The target is an Ada DNA repair metal-binding domain-containing protein from Alphaproteobacteria, possibly a single domain of it.

Target sequence: MHLDDDRLYAGLLERDAVLAGAALVCVTSTGIFCRLTCPARKPKRENCRFEPSVEACVAAGFRACKRCHPEGWQAGAQIFSPLAGSGSASASNP

Starting nanobody, numbered sequentially along the chain: QVQLVESGGGLVQAGGSLRLSCAASGRTFSRYSLGWFRQAPGKEREFVAAIHYSGDSTYYADSVKGRFTISRDNAKNTVYLQMNSLKPEDTAVYYCAASHVYRNIDLPPGRAYWGQGTQVTVSS

Structure prediction before any mutation:
């Protein structure tokens, strides 16, 4: 699992919308959890823990980020209509 | 820009198998993280599977883990979803998605390219 977390961390740094469907990041230095697409500064790798659900983040003692509002996150829930994606202008996330 | 075209959907009996393909055009496919998402009638779109652009890390929703396998063929600019042991609950439109991977770029965060979707219907 360490290799998977390193790839998730790369996704966090890149704001990877596809990997954002797979996991949330729990930031141990601040005690908050965020979407991988959160616009806030990116924590150091050593301060990141990746979890598959809001429930896992809350159970681990983390609170929701006030910038990206991950409390309503579901795997894939921020995904937009496929018609909006029928070309070069397709990408969007809330 | 990247265009994504899904294929391989259809009607299949419960317990059966189906393989979805998503062909990419335009840009080098190997620099994108790729994923499959699905949306059933009356439900929000949900994550199914993803593969990191390096090709060595894959992720699955719990509901499909052990039954579905995501893979990619960079020579063909194609990502696949092998779906085994299909259940009626897997009935949905399946979408291919690609995330732009950049450093030092001026793109909005969280952007992805999406295909038009392919219908998978699993009957009992």

All structures here are computed, so every effect on binding is a prediction rather than a measurement.

## Design 1: Positions 35 and 50

Mutating the binder's Gly35 to Asp (CDR1) and Ala50 to Gly (CDR2) is predicted to be tolerated, and the starting nanobody remains the working design. Both original residues only graze the target. Asp35 forms a salt bridge with target Arg7 but lies near the like-charged target Asp16, which binder Ser33 releases as the pose shifts. Gain and loss may cancel.

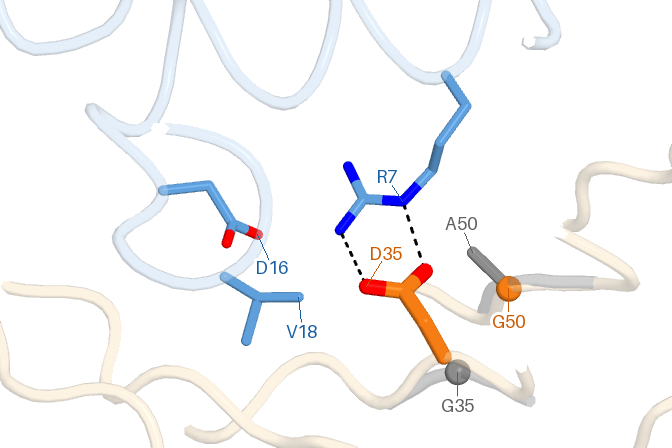
Gly35 to Asp and Ala50 to Gly near target Arg7, Asp16 and Val18, with the old binder laid onto the new pose (old side chains gray, new orange, target blue). Only one of the repeated predictions is pictured each time, with dashes for its possible hydrogen bonds; a bond that most other predictions lack is treated as absent in the text.

## Design 2: Positions 35, 99, 112 and 113

Gly35 to Ser, with Ser99 to Arg, Ala112 to Val and Tyr113 to Asp in CDR3, is computed to be unfavorable. No reliable pose emerges. Only Ser99 was well engaged, hydrogen-bonding to target Asp16 and the Ala17 backbone, and arginine may be too long there.

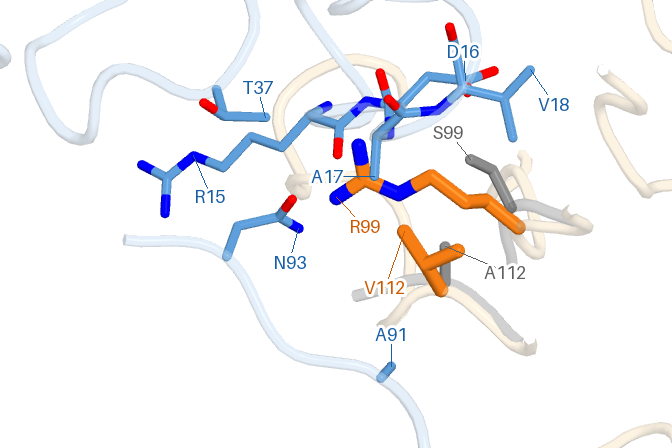
Ser99 to Arg and Ala112 to Val, overlaid on the earlier pose near target Asp16, Ala17 and Val18.

## Design 3: Positions 101, 102, 110 and 112

With Val101 to Lys, Tyr102 to Gln, Gly110 to Pro and Ala112 to Ile, all in CDR3, predicted affinity increases, and this becomes the working design. In a shifted pose, Lys101 keeps the contact with target Glu14 and Gln102 adds a backbone hydrogen bond to it. Pro110 trades a backbone hydrogen bond with target Arg15 for packing. Ile112 covers target Ala17, Val18 and Phe80, a nonpolar patch that alanine hardly reached. The mutations share the credit.

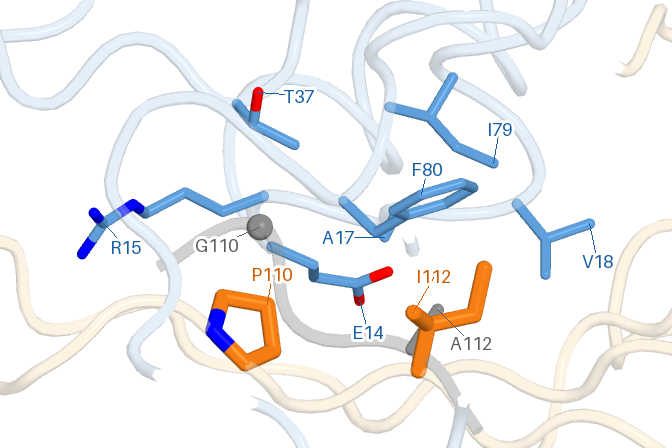
Ala112 to Ile and Gly110 to Pro beside target Arg15, Ala17, Val18 and Phe80.

## Design 4: Positions 33, 54, 57 and 109

Ser33 to Trp, Ser54 to Leu, Ser57 to Arg and Pro109 to Asp are together predicted to be severely damaging. The model finds no dependable pose. Ser33 and Ser57 (CDR2) hydrogen-bonded to target Asp16 and Asp4, respectively, and large replacements may not fit.

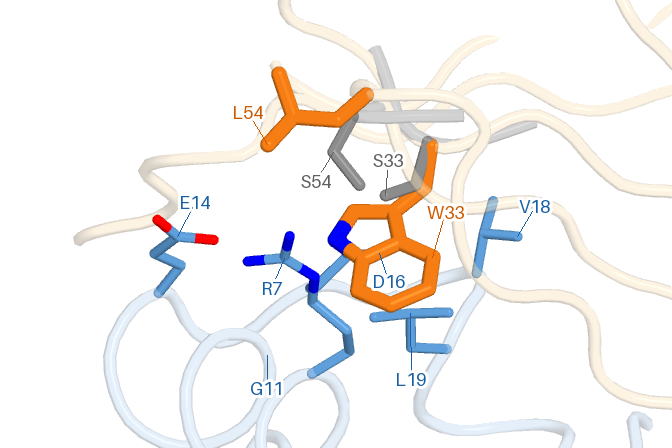
Ser33 to Trp and Ser54 to Leu, overlaid on the earlier pose near target Arg7 and Asp16.

## Design 5: Positions 35, 102 and 108

Predicted affinity decreases sharply with Gly35 to Met, Gln102 to Ile and Pro108 to Lys. The pose is uncertain, and the old contacts explain little: Gln102 bonded to target Glu14 through its backbone, and the others hardly met the target.

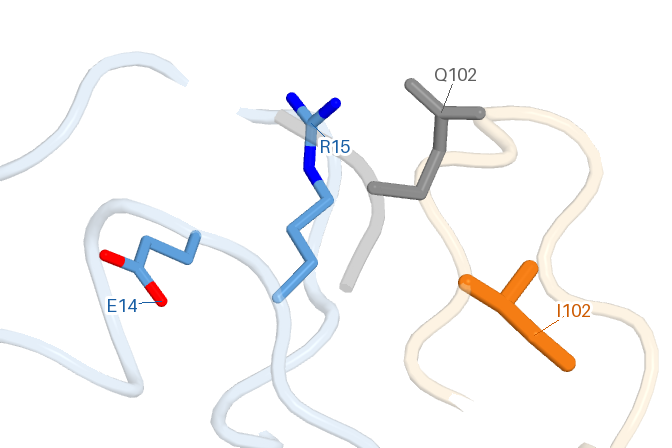
Gln102 to Ile near target Glu14 and Arg15.

## Design 6: Positions 33 and 53

Combining Ser33 to Gln with Tyr53 to Phe (CDR2) is predicted to diminish binding. Gln33 rests against target Asp16 without serine's hydrogen bond. Phe53, lacking a hydroxyl, loses tyrosine's bond to target Glu14, and the pose shifts. These carboxylates seem to need well-placed donors.

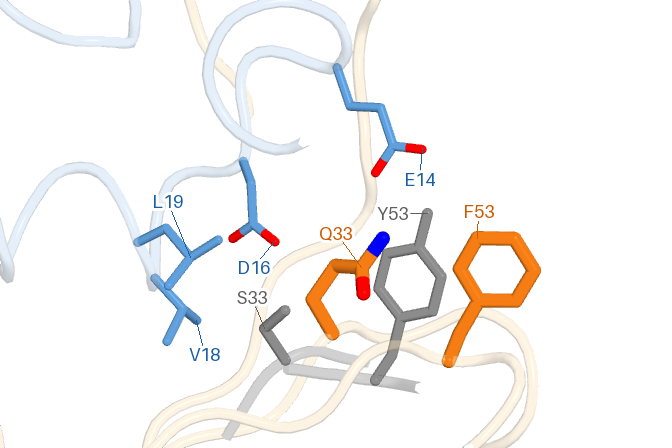
Ser33 to Gln and Tyr53 to Phe near target Glu14 and Asp16.

## Design 7: Positions 33, 56 and 59

Ser33 to Tyr, with Asp56 to Trp and Tyr59 to Phe in CDR2, is computed to be strongly unfavorable. No pose is trustworthy. Besides changing the partner of target Asp16, the mutations remove the charge that paired with target Arg7 and the hydroxyl that bonded to the backbone of target Asp4.

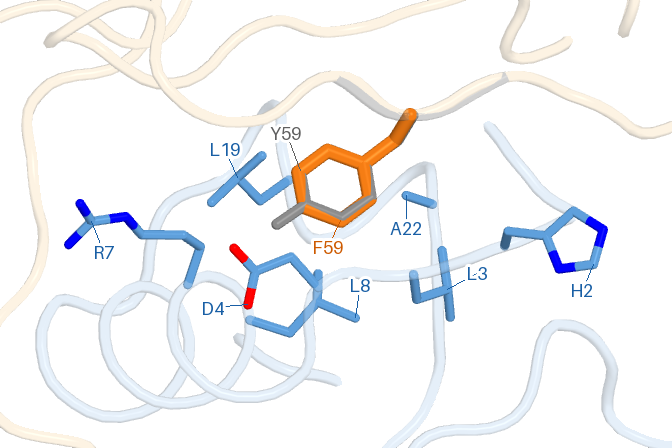
Tyr59 to Phe, overlaid on the earlier pose near target Asp4, Leu8, Leu19 and Ala22.

## Design 8: Positions 58, 59 and 113

The combination of Thr58 to Ile, Tyr59 to Met and Tyr113 to Ile is predicted to be damaging. Positions 58 and 113 have little or no contact either way. Tyr59 spanned target Asp4, Leu8, Leu19 and Ala22, whereas methionine retains only Leu8 and loses the hydrogen bond, the likeliest cost.

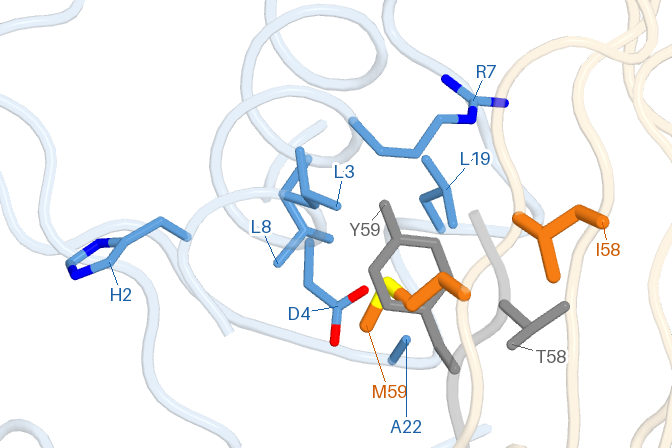
Tyr59 to Met and Thr58 to Ile near target Asp4, Leu8, Leu19 and Ala22.

## Design 9: Positions 98 and 105

When Ala98 to Lys joins Ile105 to Trp in CDR3, predicted affinity decreases. Trp105 packs against target Leu13, Arg15 and Lys42, more contact than isoleucine made, while position 98 still only brushes target Val18. The contacts do not explain the decline.

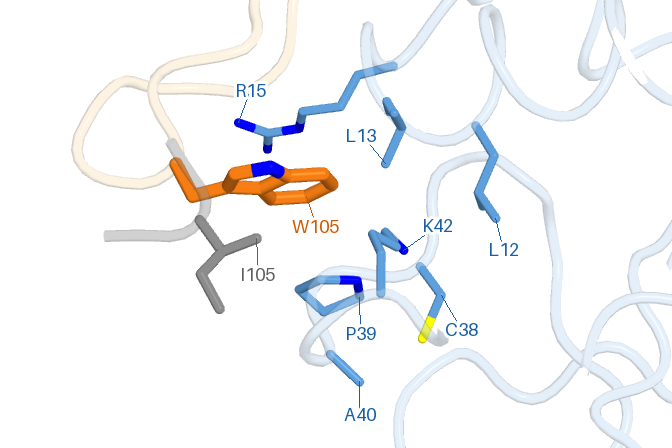
Ile105 to Trp beside target Leu13, Arg15 and Lys42.

## Design 10: Positions 33 and 107

Ser33 to Tyr with Leu107 to Phe (CDR3) is predicted to diminish binding greatly. The binder finds no reliable placement. Leu107 bonded to target Arg15 through its backbone, which phenylalanine could also do, so suspicion falls on another bulky ring beside target Asp16.

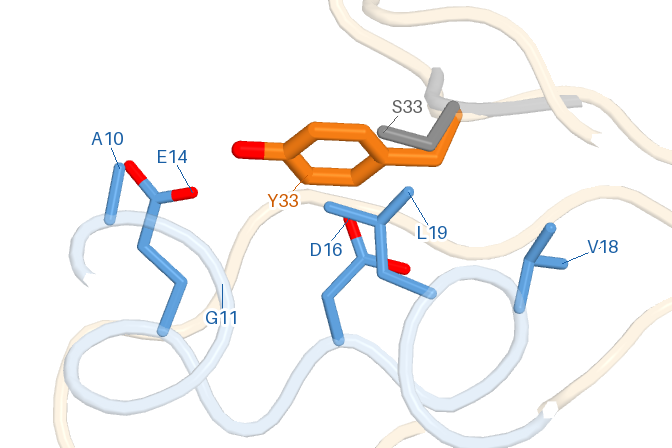
Ser33 to Tyr, overlaid on the earlier pose near target Glu14, Asp16 and Val18.

## Design 11: Positions 54, 57 and 109

Ser54 to Asn, Ser57 to Arg and Pro109 to Leu are computed to be unfavorable together. Arg57 gives up the hydrogen bond to target Asp4 and brings positive charge near target Arg7. Binder Asp56 loses its salt bridge and Tyr59 its hydrogen bond, apparently outweighing Leu109's new packing on target Arg15 and Thr37.

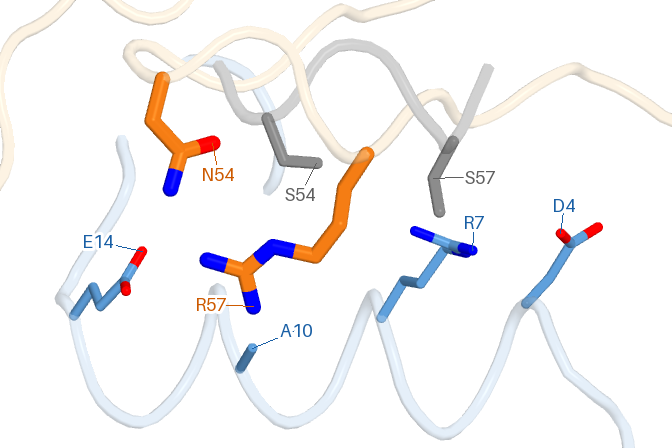
Ser57 to Arg and Ser54 to Asn near target Asp4 and Arg7.

## Design 12: Positions 33, 52 and 53

The set Ser33 to Asn, His52 to Trp (CDR2) and Tyr53 to Arg is predicted to boost binding and becomes the working design. Compact Asn33 keeps the hydrogen bond to target Asp16 and adds packing. Trp52's broader ring extends histidine's contact with target Arg7 to Ala10 and Leu19. Arg53 turns the hydrogen bond with target Glu14 into a salt bridge, although binder Gln102 loses its backbone bond there. Any of these may contribute.

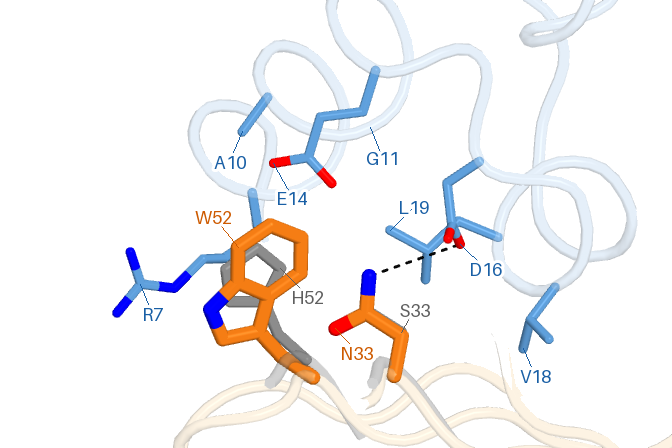
His52 to Trp and Ser33 to Asn beside target Arg7, Ala10, Asp16 and Leu19.

## Design 13: Positions 104 and 109

Asn104 to Glu with Pro109 to Asn, both in CDR3, is predicted to be advantageous, giving a new working design. Position 104 makes no steady contact, and position 109 merely exchanges a glancing contact with target Arg15 for one with Ala84. Binder Leu107 now packs on that arginine, so the benefit may be indirect.

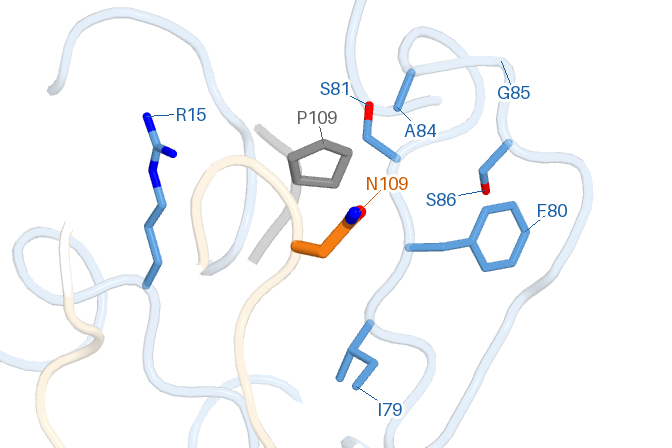
Pro109 to Asn near target Arg15 and Ala84.

## Design 14: Positions 35 and 110

Gly35 to Lys and Pro110 to Asn are jointly predicted to be highly damaging. No credible pose remains. Pro110 had come to rest on target Thr37, and its ring may steady the loop. Lysine may also crowd the space near target Val18.

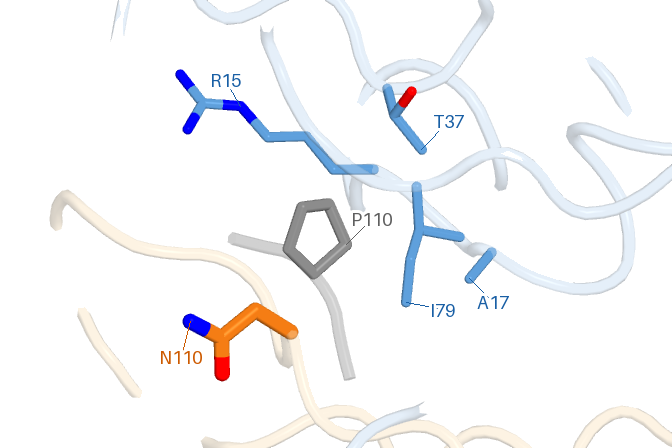
Pro110 to Asn, overlaid on the earlier pose near target Arg15 and Thr37.

## Design 15: Positions 54, 98 and 110

Predicted affinity decreases with Ser54 to Glu, Ala98 to Ser and Pro110 to Glu. Glu54 gains a salt bridge with target Arg7, and Ser98 stays marginal. Glu110, however, leaves target Thr37, and binder Leu107 leaves target Arg15. The new ion pair seemingly cannot repay the lost packing.

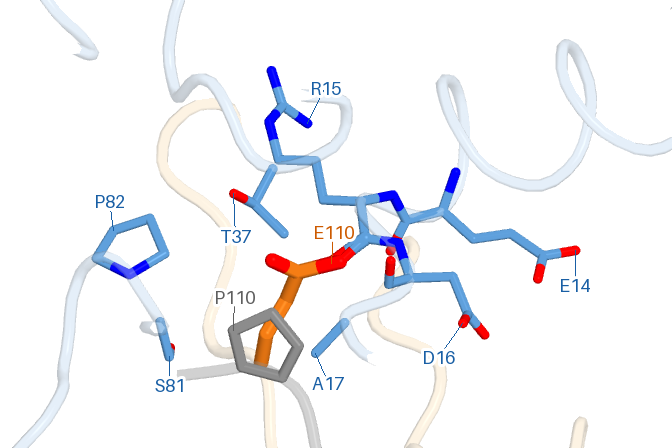
Pro110 to Glu near target Arg15 and Thr37.

## Design 16: Positions 57 and 110

Pairing Ser57 to Asn with Pro110 to Trp is computed to be markedly unfavorable. Asn57 hydrogen-bonds to target Arg7 as well as Asp4, and Trp110 still packs on target Thr37. Binder Tyr59 loses its hydrogen bond and Asp56 its contact with target Leu3, but these changes hardly explain so large a drop.

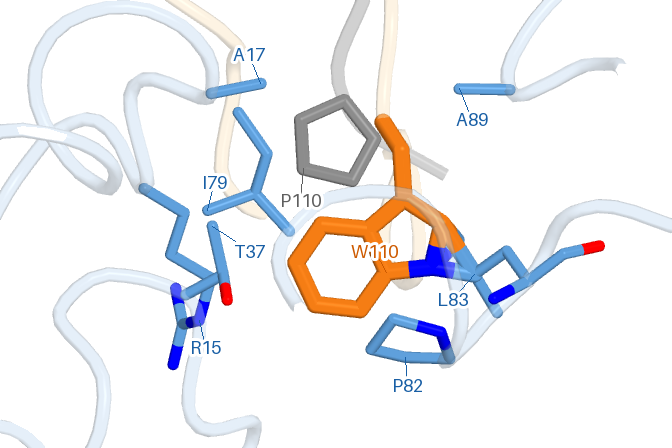
Pro110 to Trp beside target Arg15 and Thr37.

## Design 17: Positions 34, 108 and 109

Leu34 to Met (CDR1), Pro108 to Gly and Asn109 to Pro are predicted to be tolerated, leaving the working design unchanged. These positions touch the target lightly at most, which may explain the indifference, although the pose shifts and binder Leu107 loses its packing on target Arg15.

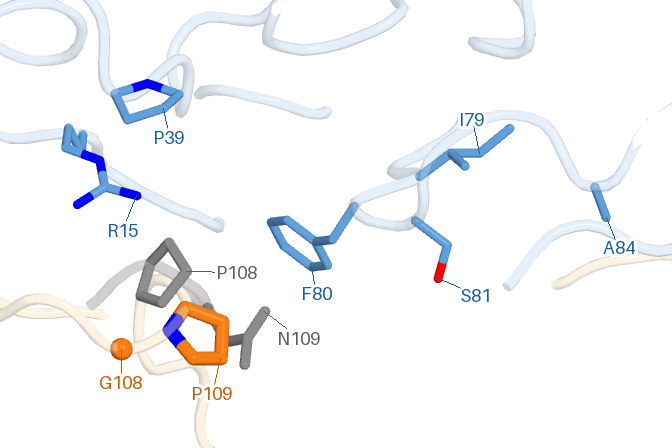
Pro108 to Gly and Asn109 to Pro near target Arg15, Pro39 and Ala84.

## What the predictions favor

Design 13, which also carries the mutations of Designs 3 and 12, is the best overall. Its predicted binding is far better than the starting nanobody's, with moderate confidence in the interface.

Final sequence: QVQLVESGGGLVQAGGSLRLSCAASGRTFSRYNLGWFRQAPGKEREFVAAIWRSGDSTYYADSVKGRFTISRDNAKNTVYLQMNSLKPEDTAVYYCAASHKQREIDLPNPRIYWGQGTQVTVSS

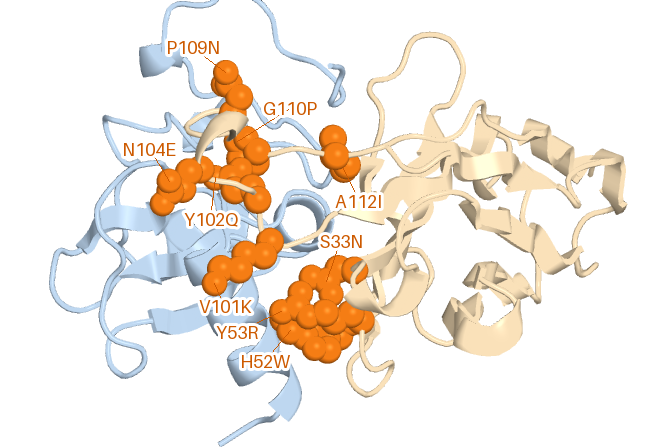
The final complex, with the target pale blue, the binder pale orange and side chains that differ from the start as orange spheres.

Because mutations came in groups, preferences at single positions are inferences. The predictions favor a compact hydrogen-bonding residue at binder position 33, with Ser99, facing target Asp16, and Arg53 and Lys101 facing target Glu14. Target Asp4 and Arg7 are served by the binder's small Ser57 and acidic Asp56, and Tyr59 supplies both a hydroxyl and a broad ring.

Nonpolar packing carries the rest: binder Trp52 on target Ala10 and Leu19, framework Phe47 on target Gly21, Ala22 and Ala75, Ile112 on target Ala17 and Val18, and Leu107 and Pro110 on target Arg15 and Thr37.

The predictions argue against large side chains at binder positions 33 and 35, positive charge at 57, and replacing Tyr59 or Pro110. Added contacts appear most useful when the existing ones survive.